The binder covered a patch of a predicted nucleotidyltransferase from Clostridium where a helix runs beside a strand and its adjoining loop, mixing hydrophobic side chains with acidic ones.

Target sequence: MNHKLIYEKIKDLIPKDKIDALYLFGSYSNGTFTENSDVDFAIFSDNLSYIDLVDLEDKISERLSREIDLILPEKNDVLLLREILQGKSLIETSEAFDRWFEKFNEWLAAEWWFIEMCINERCGLNE

Starting minibinder, 85 residues: SGLTVKELLDRYKEDMNRAKDDIEAIAVIAKYNPFMYEAAEKNGGSEEQLRLLIEAPRRPFASPQEFIKTMFRVQVGVAKALLAQ

Here is the predicted structure of the unmutated complex.
């Protein structure tokens, strides 16, 4: 099931006015899914409680007729963000970058600079 | 002289609504699990419900949020079942 069909099935469940982004990630996003795989979603919000998270997870699971894993990422979990951002953006507001992804992009830029430095040193060992 | 099941559930939900991160949510779960167990003992909870409150938090979890979601469903589920009696 592709991500567009997944979104069409669940979009009416999503409290769009309370979230900054919704991502589909993991095995469903990268095409390694099986019929028994969980569908992994990440919802980015400062306005959802854990009670809301559980309720939404149950509603989505019922709608898709399968187990799903809905997570509410914390702002500074850059390794988790790395995994999520390789997935598919189902909803993304203009505020999502400044509120959630800026730190990851700072980390990625710093890592990329280090990689370039190492490549340049290896390729330019003579100079 | 303890709380009614409804008062306990209401306080639990209030605290869970205020939890700002996984650590706080786990603390709420840990604070309330003994109270949910006591409420189940006093209000005719089944042996399965009592066992679930003890055993569910001891199984392995892949993430903090899997633990939080599982335990919230268990604790609320037990409280709701007691209220439905």
């Amino acid at each position: 099931m592709n991500h567009k069909l997944i979104y069409e099935k669940i979009k009416d469940l999503i409290p769009k006015d309370k979230i900054d982004a919704l991502y589909l990630f993991g095995s469903y996003s990268n095409g390694t899914f099986t019929e028994n795989s969980d569908v992994d979603f990440a919802i980015f919000s400062d306005n959802l409680s854990y009670i809301d998270l559980v309720d939404l997870e149950d509603k989505i699971s019922e709608r898709l007729s399968r187990e799903i894993d809905l997570i509410l990422p914390e702002k500074n979990d850059v390794l988790l963000l790395r995994e999520i951002l390789q997935g598919k953006s189902l909803i993304e507001t203009s505020e999502a970058f400044d509120r959630w992804f800026e730190k990851f992009n700072e980390w990625l830029a710093a890592e990329w600079w280090f990689i370039e430095m190492c490549i340049n040193e290896r390729c330019g060992l003579n100079e | 002289s303890g709380l009614t099941v409804k008062e306990l559930l209401d306080r639990y939900k209030e605290d869970m609504n205020r939890a700002k991160d996984d650590i706080e949510a786990i603390a709420v779960i840990a604070k309330y699990n003994p109270f949910m167990y006591e409420a189940a003992e006093k209000n005719g909870g089944s042996e399965e419900q009592l066992r679930l409150l003890i055993e569910a938090p001891r199984r392995p979890f892949a993430s903090p949020q899997e633990f939080i979601k599982t335990m919230f469903r268990v604790q609320v589920g037990v409280a709701k079942a007691l209220l439905a009696q």

The target's helix presented Tyr50, Ile51, Leu53, Val54, Glu57 and Asp58, while the strand and loop ran from Asp69 to Glu74. Each step mutated the parent, meaning the best binder so far. Mutated residues belong to the binder, and the partners they touch belong to the target. All structures and outcomes were computed, and would need experiments to confirm them.

## Step 1: Met16Phe/Phe72Trp

Met16, on the binder's first helix, lay against Tyr50 and Ile51, and Phe72, on the fourth, against Ile51 and Val54. Relative to the parent, enlarging both made a far poorer predicted binder. No reliable pose emerged, perhaps because the bigger rings crowded Ile51.

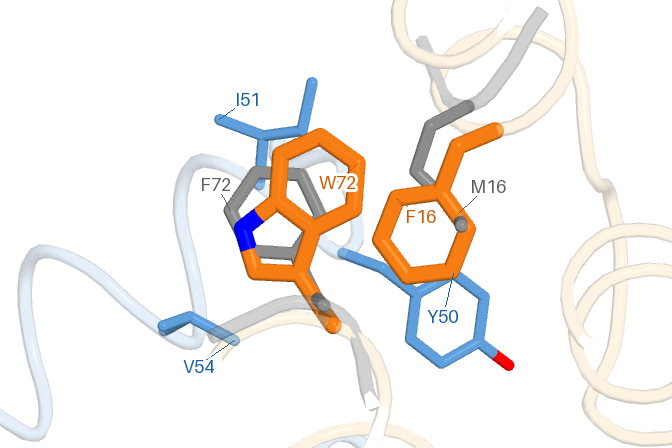
Met16Phe/Phe72Trp near Tyr50, Ile51 and Val54, with old side chains gray, new ones orange and target residues blue. In every panel, a dashed line is a polar contact in that particular model; the text counts only contacts that most of the models share.

## Step 2: Met16Val/Ile68Leu

Like Met16, Ile68 on the fourth helix touched Tyr50. Judged against the parent, this variant's modelled hold was far looser, with no dependable placement. Both replacements were hydrophobic, so shape probably mattered.

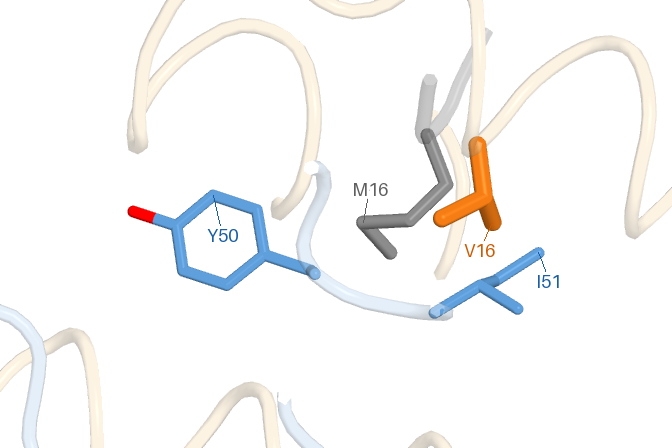
Met16Val beside target Tyr50 and Ile51.

## Step 3: Asp22Glu/Gln65Ile

Asp22, on the second helix, hydrogen-bonded to Tyr50 and Glu74. Gln65, on the fourth, touched Tyr50 and Leu72 and bonded to the latter's backbone. The mutations greatly loosened the predicted grip, leaving the pose uncertain. Isoleucine's side chain cannot form hydrogen bonds, which may have contributed.

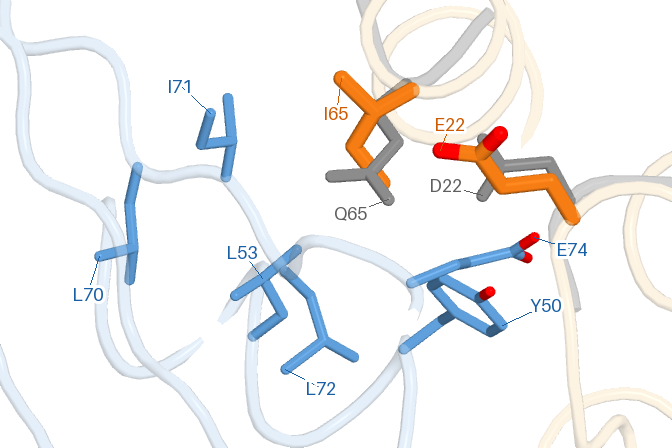
Asp22Glu/Gln65Ile with target Tyr50, Leu72 and Glu74.

## Step 4: Ala19Trp/Asp21Trp

In the loop after the first helix, Ala19 touched Tyr50 and Asp21 made a backbone hydrogen bond to it. The tryptophans made a much poorer binder in the model, with no convincing pose. The loop plausibly lacked room for them.

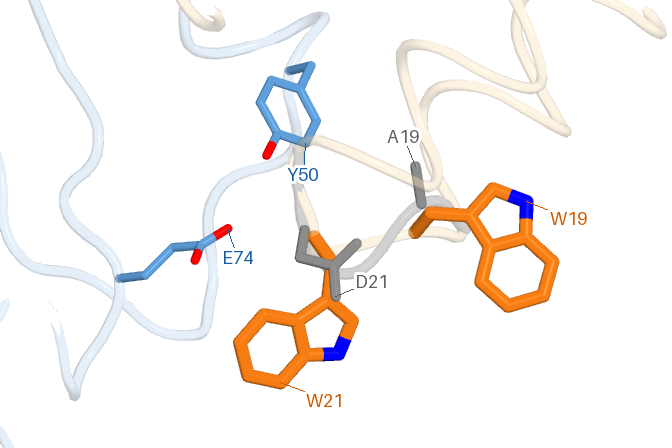
Ala19Trp/Asp21Trp overlaid on the parent's pose, near target Tyr50 and Glu74.

## Step 5: Lys13Leu/Arg73Asn

Lys13, on the first helix, rested on Ile51. Arg73, on the fourth, touched Val54 and formed salt bridges with Glu57 and Asp58. The variant's computed hold was far looser, and its position unresolved. Lost charge pairing was a likely cause, though this step could not separate the mutations.

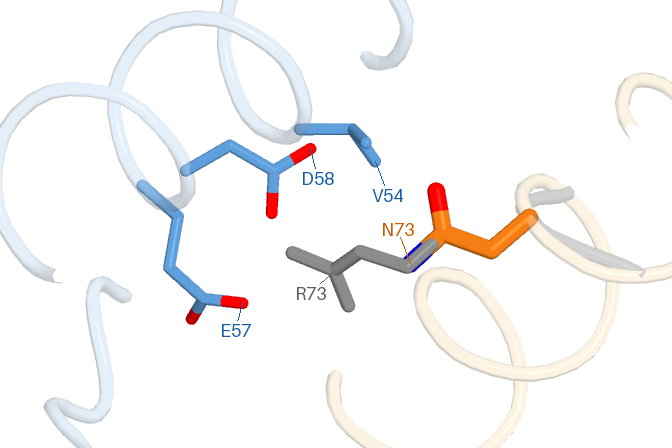
Arg73Asn overlaid on the parent's pose, near target Val54, Glu57 and Asp58.

## Step 6: Asp22Asn/Lys69Leu

Asp22 sat by Tyr50 and Glu74. The binder's Lys69 reached from the fourth helix across Leu53 and Val54, pairing with target Glu57 and Asp69 and bonding to Leu70's backbone. Changing both sharply loosened the expected grip. No trustworthy pose remained, possibly because leucine cannot replace lysine's charged tip.

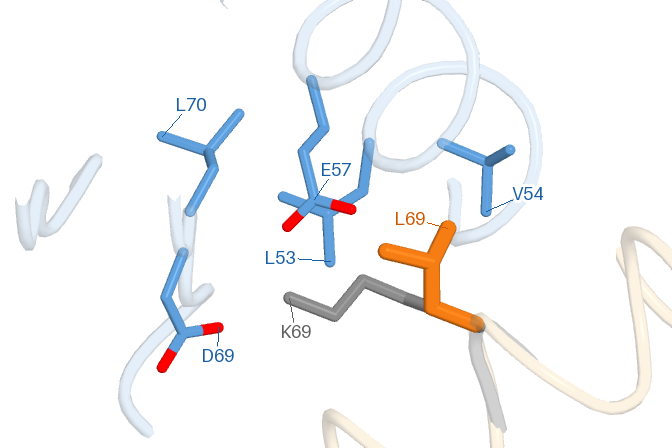
Lys69Leu overlaid on the parent's pose, near target Glu57, Asp69 and Leu70.

## Step 7: Asp22Glu

Asp22 bonded to Tyr50 through its side chain, besides making backbone bonds to Tyr50 and Glu74. Lengthening it gave a roughly equivalent predicted binder, and the parent stayed.

Glu22 kept the backbone bonds and leaned on Glu74, while the binder's Gln65 reached Ile71. However, target Tyr50 lost the side-chain bond and its contacts with Met16, Ala19 and Asp21. Gains and losses apparently cancelled, pointing to Gln65Ile as the trouble in step 3.

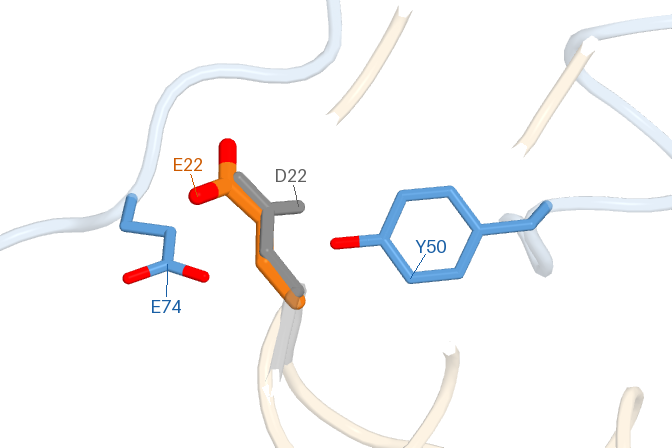
Asp22Glu beside target Tyr50 and Glu74.

## Step 8: Arg73Tyr

Arg73 lay over Val54 and paired with Glu57 and Asp58. With tyrosine there, the modelled hold was far looser than the parent's. No clear pose formed, suggesting that a neutral ring could not stand in for the positive charge.

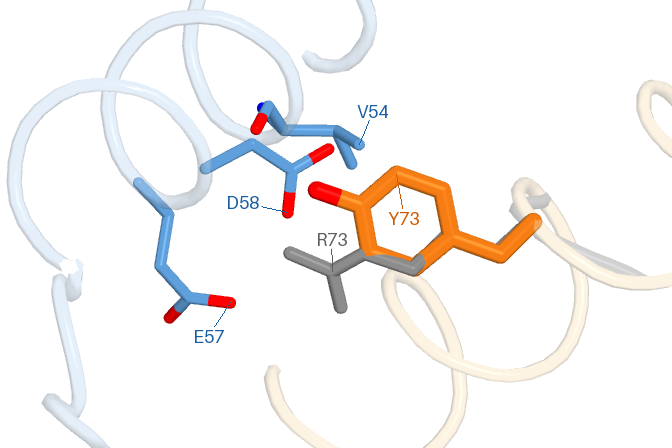
Arg73Tyr overlaid on the parent's pose, near target Val54, Glu57 and Asp58.

## Step 9: Asp21Asn/Asp22Glu

Both aspartates bonded to Tyr50 and sat near the similarly charged Glu74. Mutating them tightened the predicted grip, and this variant became the parent.

Asn21 only grazed Tyr50 and Glu74, while Glu22 behaved as in step 7. The binder's Gln65 again gained Ile71, and Ala19 left Tyr50. Since Asp22Glu alone had changed little, the benefit probably came from removing a repelling charge at position 21.

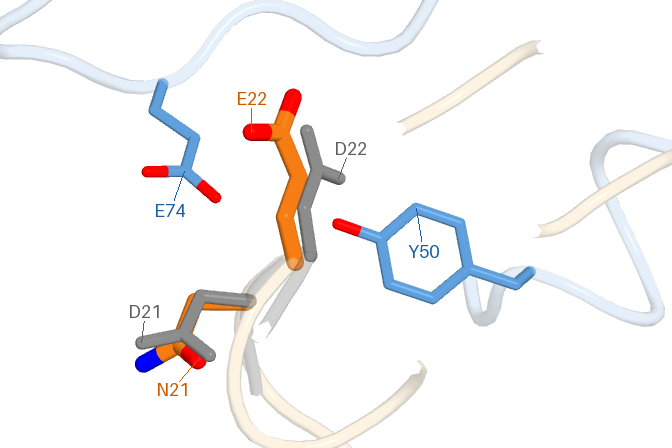
Asp21Asn/Asp22Glu beside target Tyr50 and Glu74.

## Step 10: Glu22Gln/Glu66Gln

Glu22 rested against the acidic Glu74, whereas Glu66, on the fourth helix, had no lasting target contact. Neutralizing both made a better predicted binder, which became the parent. Gln22 kept the packing and backbone bonds without the charge conflict, and Gln66 still had no regular partner. A less negative binder may suit this acidic surface.

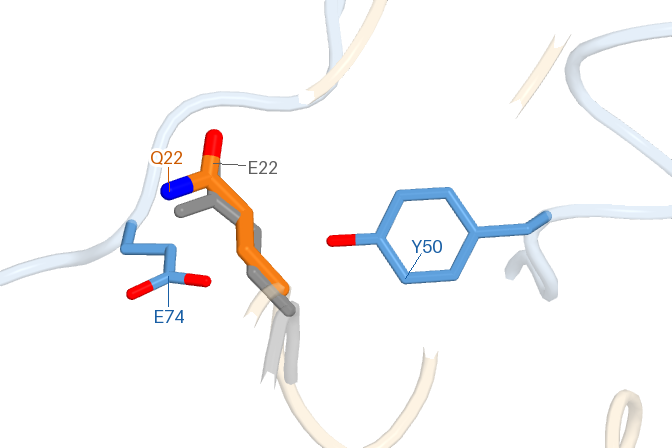
Glu22Gln beside target Tyr50 and Glu74.

## Step 11: Gln22Glu

Gln22 touched Glu74 and made backbone bonds to it and Tyr50. With glutamate restored, the computed hold was neither clearly firmer nor looser, so Gln22 stayed. The contacts persisted and the like-charge pairing returned at little cost. This hinted that Glu66Gln mattered in step 10, although direct contacts do not explain why.

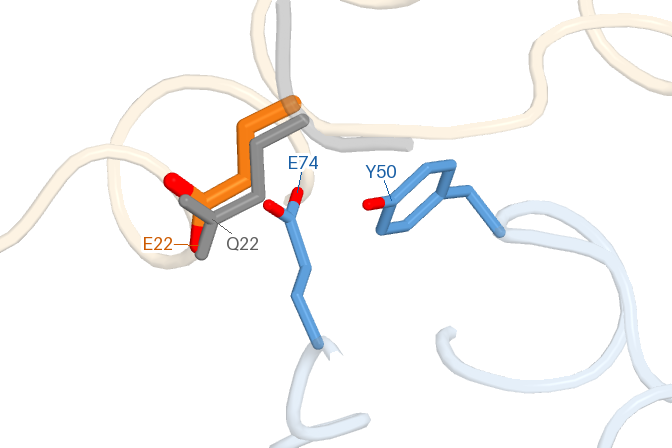
Gln22Glu beside target Tyr50 and Glu74.

## Step 12: Ala25Leu/Gln65Phe

Ala25, on the second helix, met Tyr50, and Gln65 lay along Tyr50, Ile71 and Leu72. Enlarging both greatly loosened the predicted grip and left no credible pose. Crowding at Tyr50 or losing the bond to Leu72's backbone could have been responsible.

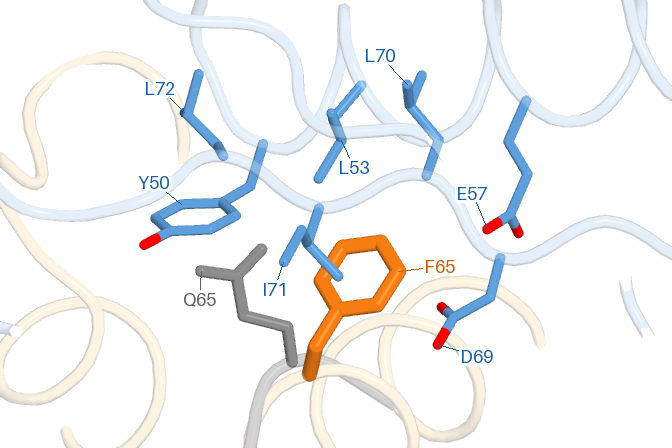
Gln65Phe overlaid on the parent's pose, near target Tyr50, Ile71 and Leu72.

## Step 13: Gln22Phe/Phe72Ile

Gln22 leaned on Glu74, and Phe72 covered Ile51 and Val54. Relative to the parent, the pair made a poorer predicted binder. Phe22 kept glutamine's contacts, Ile72 added Tyr50, and the binder's Asn17 settled against target Ser49, so the contacts did not explain the decline.

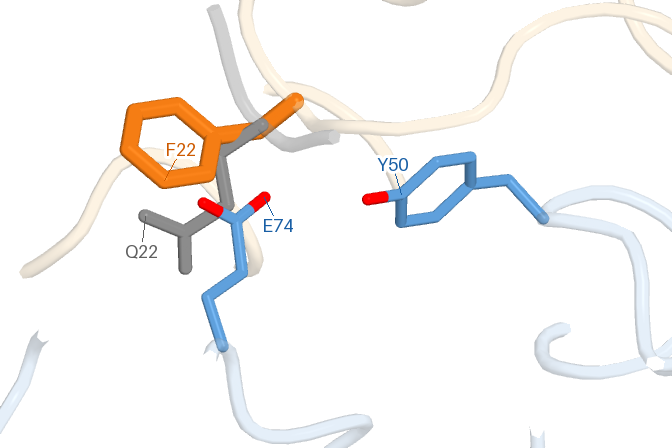
Gln22Phe beside target Tyr50 and Glu74.

## Step 14: Gln22Asn/Ile68Met

Gln22 made backbone bonds to Tyr50 and Glu74, and Ile68 touched Tyr50. This variant's expected hold was looser than the parent's.

Asn22 added hydrogen bonds to both partners, Met68 stayed on Tyr50, and Ala19 returned to it. But the binder's Gln65 traded Tyr50 and Ile71 for Leu53, which Lys69 no longer touched. Disturbing the fourth helix's fit may have outweighed the new bonds.

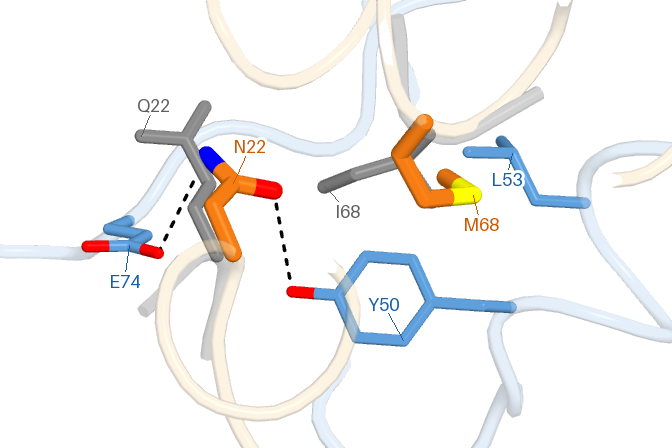
Gln22Asn/Ile68Met with target Tyr50, Leu53 and Glu74.

## Step 15: Gln65Asp/Arg73Val

Gln65 bonded to Leu72's backbone, and Arg73 bridged Glu57 and Asp58. Replacing them loosened the modelled grip severely, with no settled pose. Aspartate cannot donate that hydrogen bond and valine cannot pair with acids, so either could have hurt.

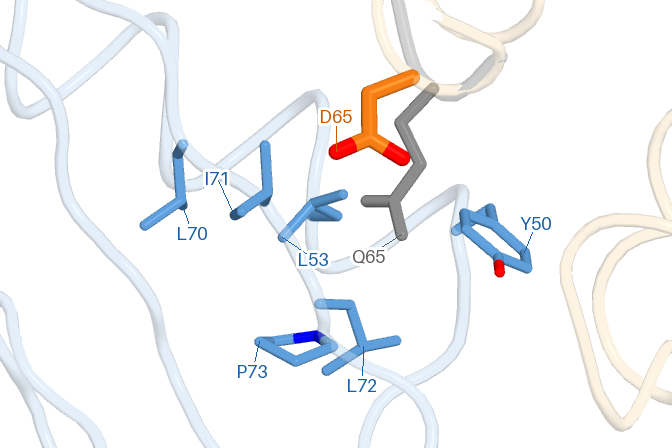
Gln65Asp overlaid on the parent's pose, near target Tyr50, Ile71 and Leu72.

## Step 16: Lys69Gly/Arg73Asp

Between them, Lys69 and Arg73 formed salt bridges with target Glu57, Asp58 and Asp69. The mutations made a far poorer predicted binder that could not be placed reliably. An acid facing acids probably caused repulsion, and glycine may also have weakened the helix.

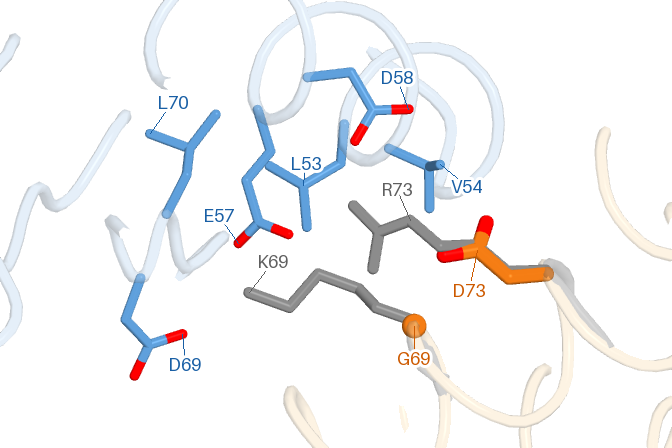
Lys69Gly/Arg73Asp overlaid on the parent's pose, near target Glu57, Asp58 and Asp69.

## Step 17: Ala25Leu

Ala25's methyl group sat against Tyr50. With leucine as the only change, the computed hold was far looser and the pose uncertain. The space beside the tyrosine seemed too small for it, which alone could account for step 12.

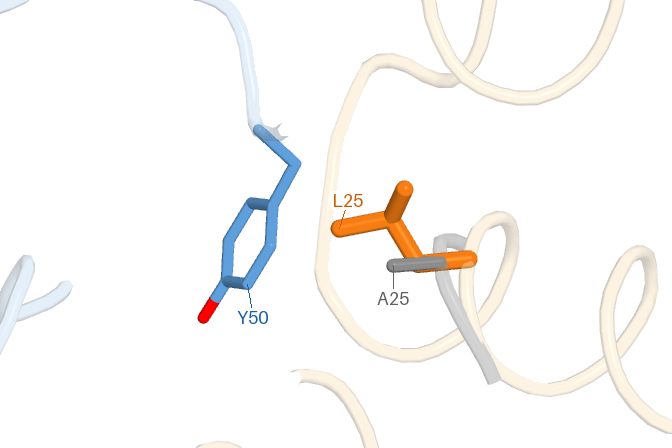
Ala25Leu beside target Tyr50.

## Step 18: Arg73Asn

Arg73, the partner of Val54, Glu57 and Asp58, now became asparagine with Lys13 intact. The predicted grip loosened drastically, leaving no dependable pose. As with tyrosine, losing the long, positive side chain was the likely cause, and would suffice to explain step 5.

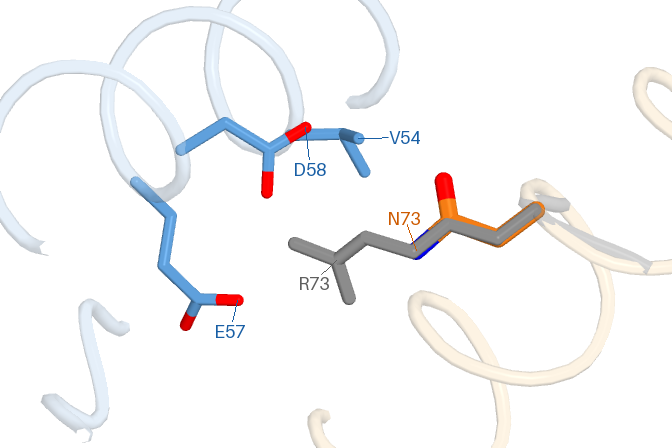
Arg73Asn overlaid on the parent's pose, near target Val54, Glu57 and Asp58.

## Step 19: Phe72Ile

Phe72 rested on Ile51 and Val54. Relative to the parent, isoleucine made a better predicted binder and was kept. Ile72 retained both contacts and added Tyr50, although the binder's Met16 lost touch with that tyrosine. The compact, branched side chain probably fitted this hydrophobic patch better, which implicated Gln22Phe in step 13.

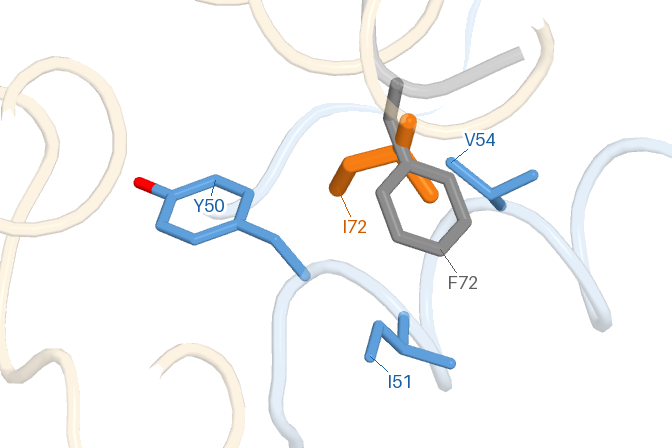
Phe72Ile with target Tyr50, Ile51 and Val54.

## What this target wants

The best design came from step 19 and carried Asp21Asn/Asp22Gln/Glu66Gln/Phe72Ile. It was predicted to bind far better than the start, with a confidently modelled interface.

Final sequence: SGLTVKELLDRYKEDMNRAKNQIEAIAVIAKYNPFMYEAAEKNGGSEEQLRLLIEAPRRPFASPQQFIKTMIRVQVGVAKALLAQ

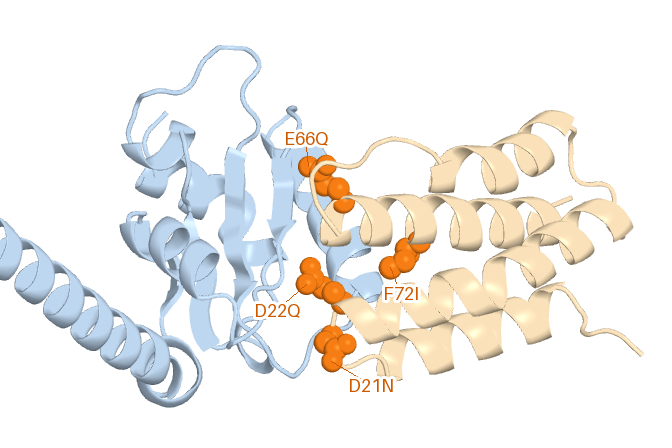
The final complex, with the target pale blue, the binder pale orange and side chains that differ from the start as orange spheres.

The predictions favor an interface carried mainly by the binder's fourth helix. Long, positive Lys69 and Arg73 meet the target's acids, Gln65 hydrogen-bonds to its backbone, and hydrophobic Ile68 and Ile72 together cover target Tyr50, Ile51 and Val54. From the other helices, Lys13 and Met16 rest on Ile51, and a small Ala25 leaves room for Tyr50.

Around the edge, they favor less negative charge, with neutral amides at binder positions 21 and 66, while position 22 accepts glutamine or glutamate. The clearest things to avoid are bulk at position 25 and losing the charge at 73. Replacing Met16, Gln65, Ile68 or Lys69, or putting aromatic rings at 19, 21 or 22, was also disfavored, though only in paired mutations.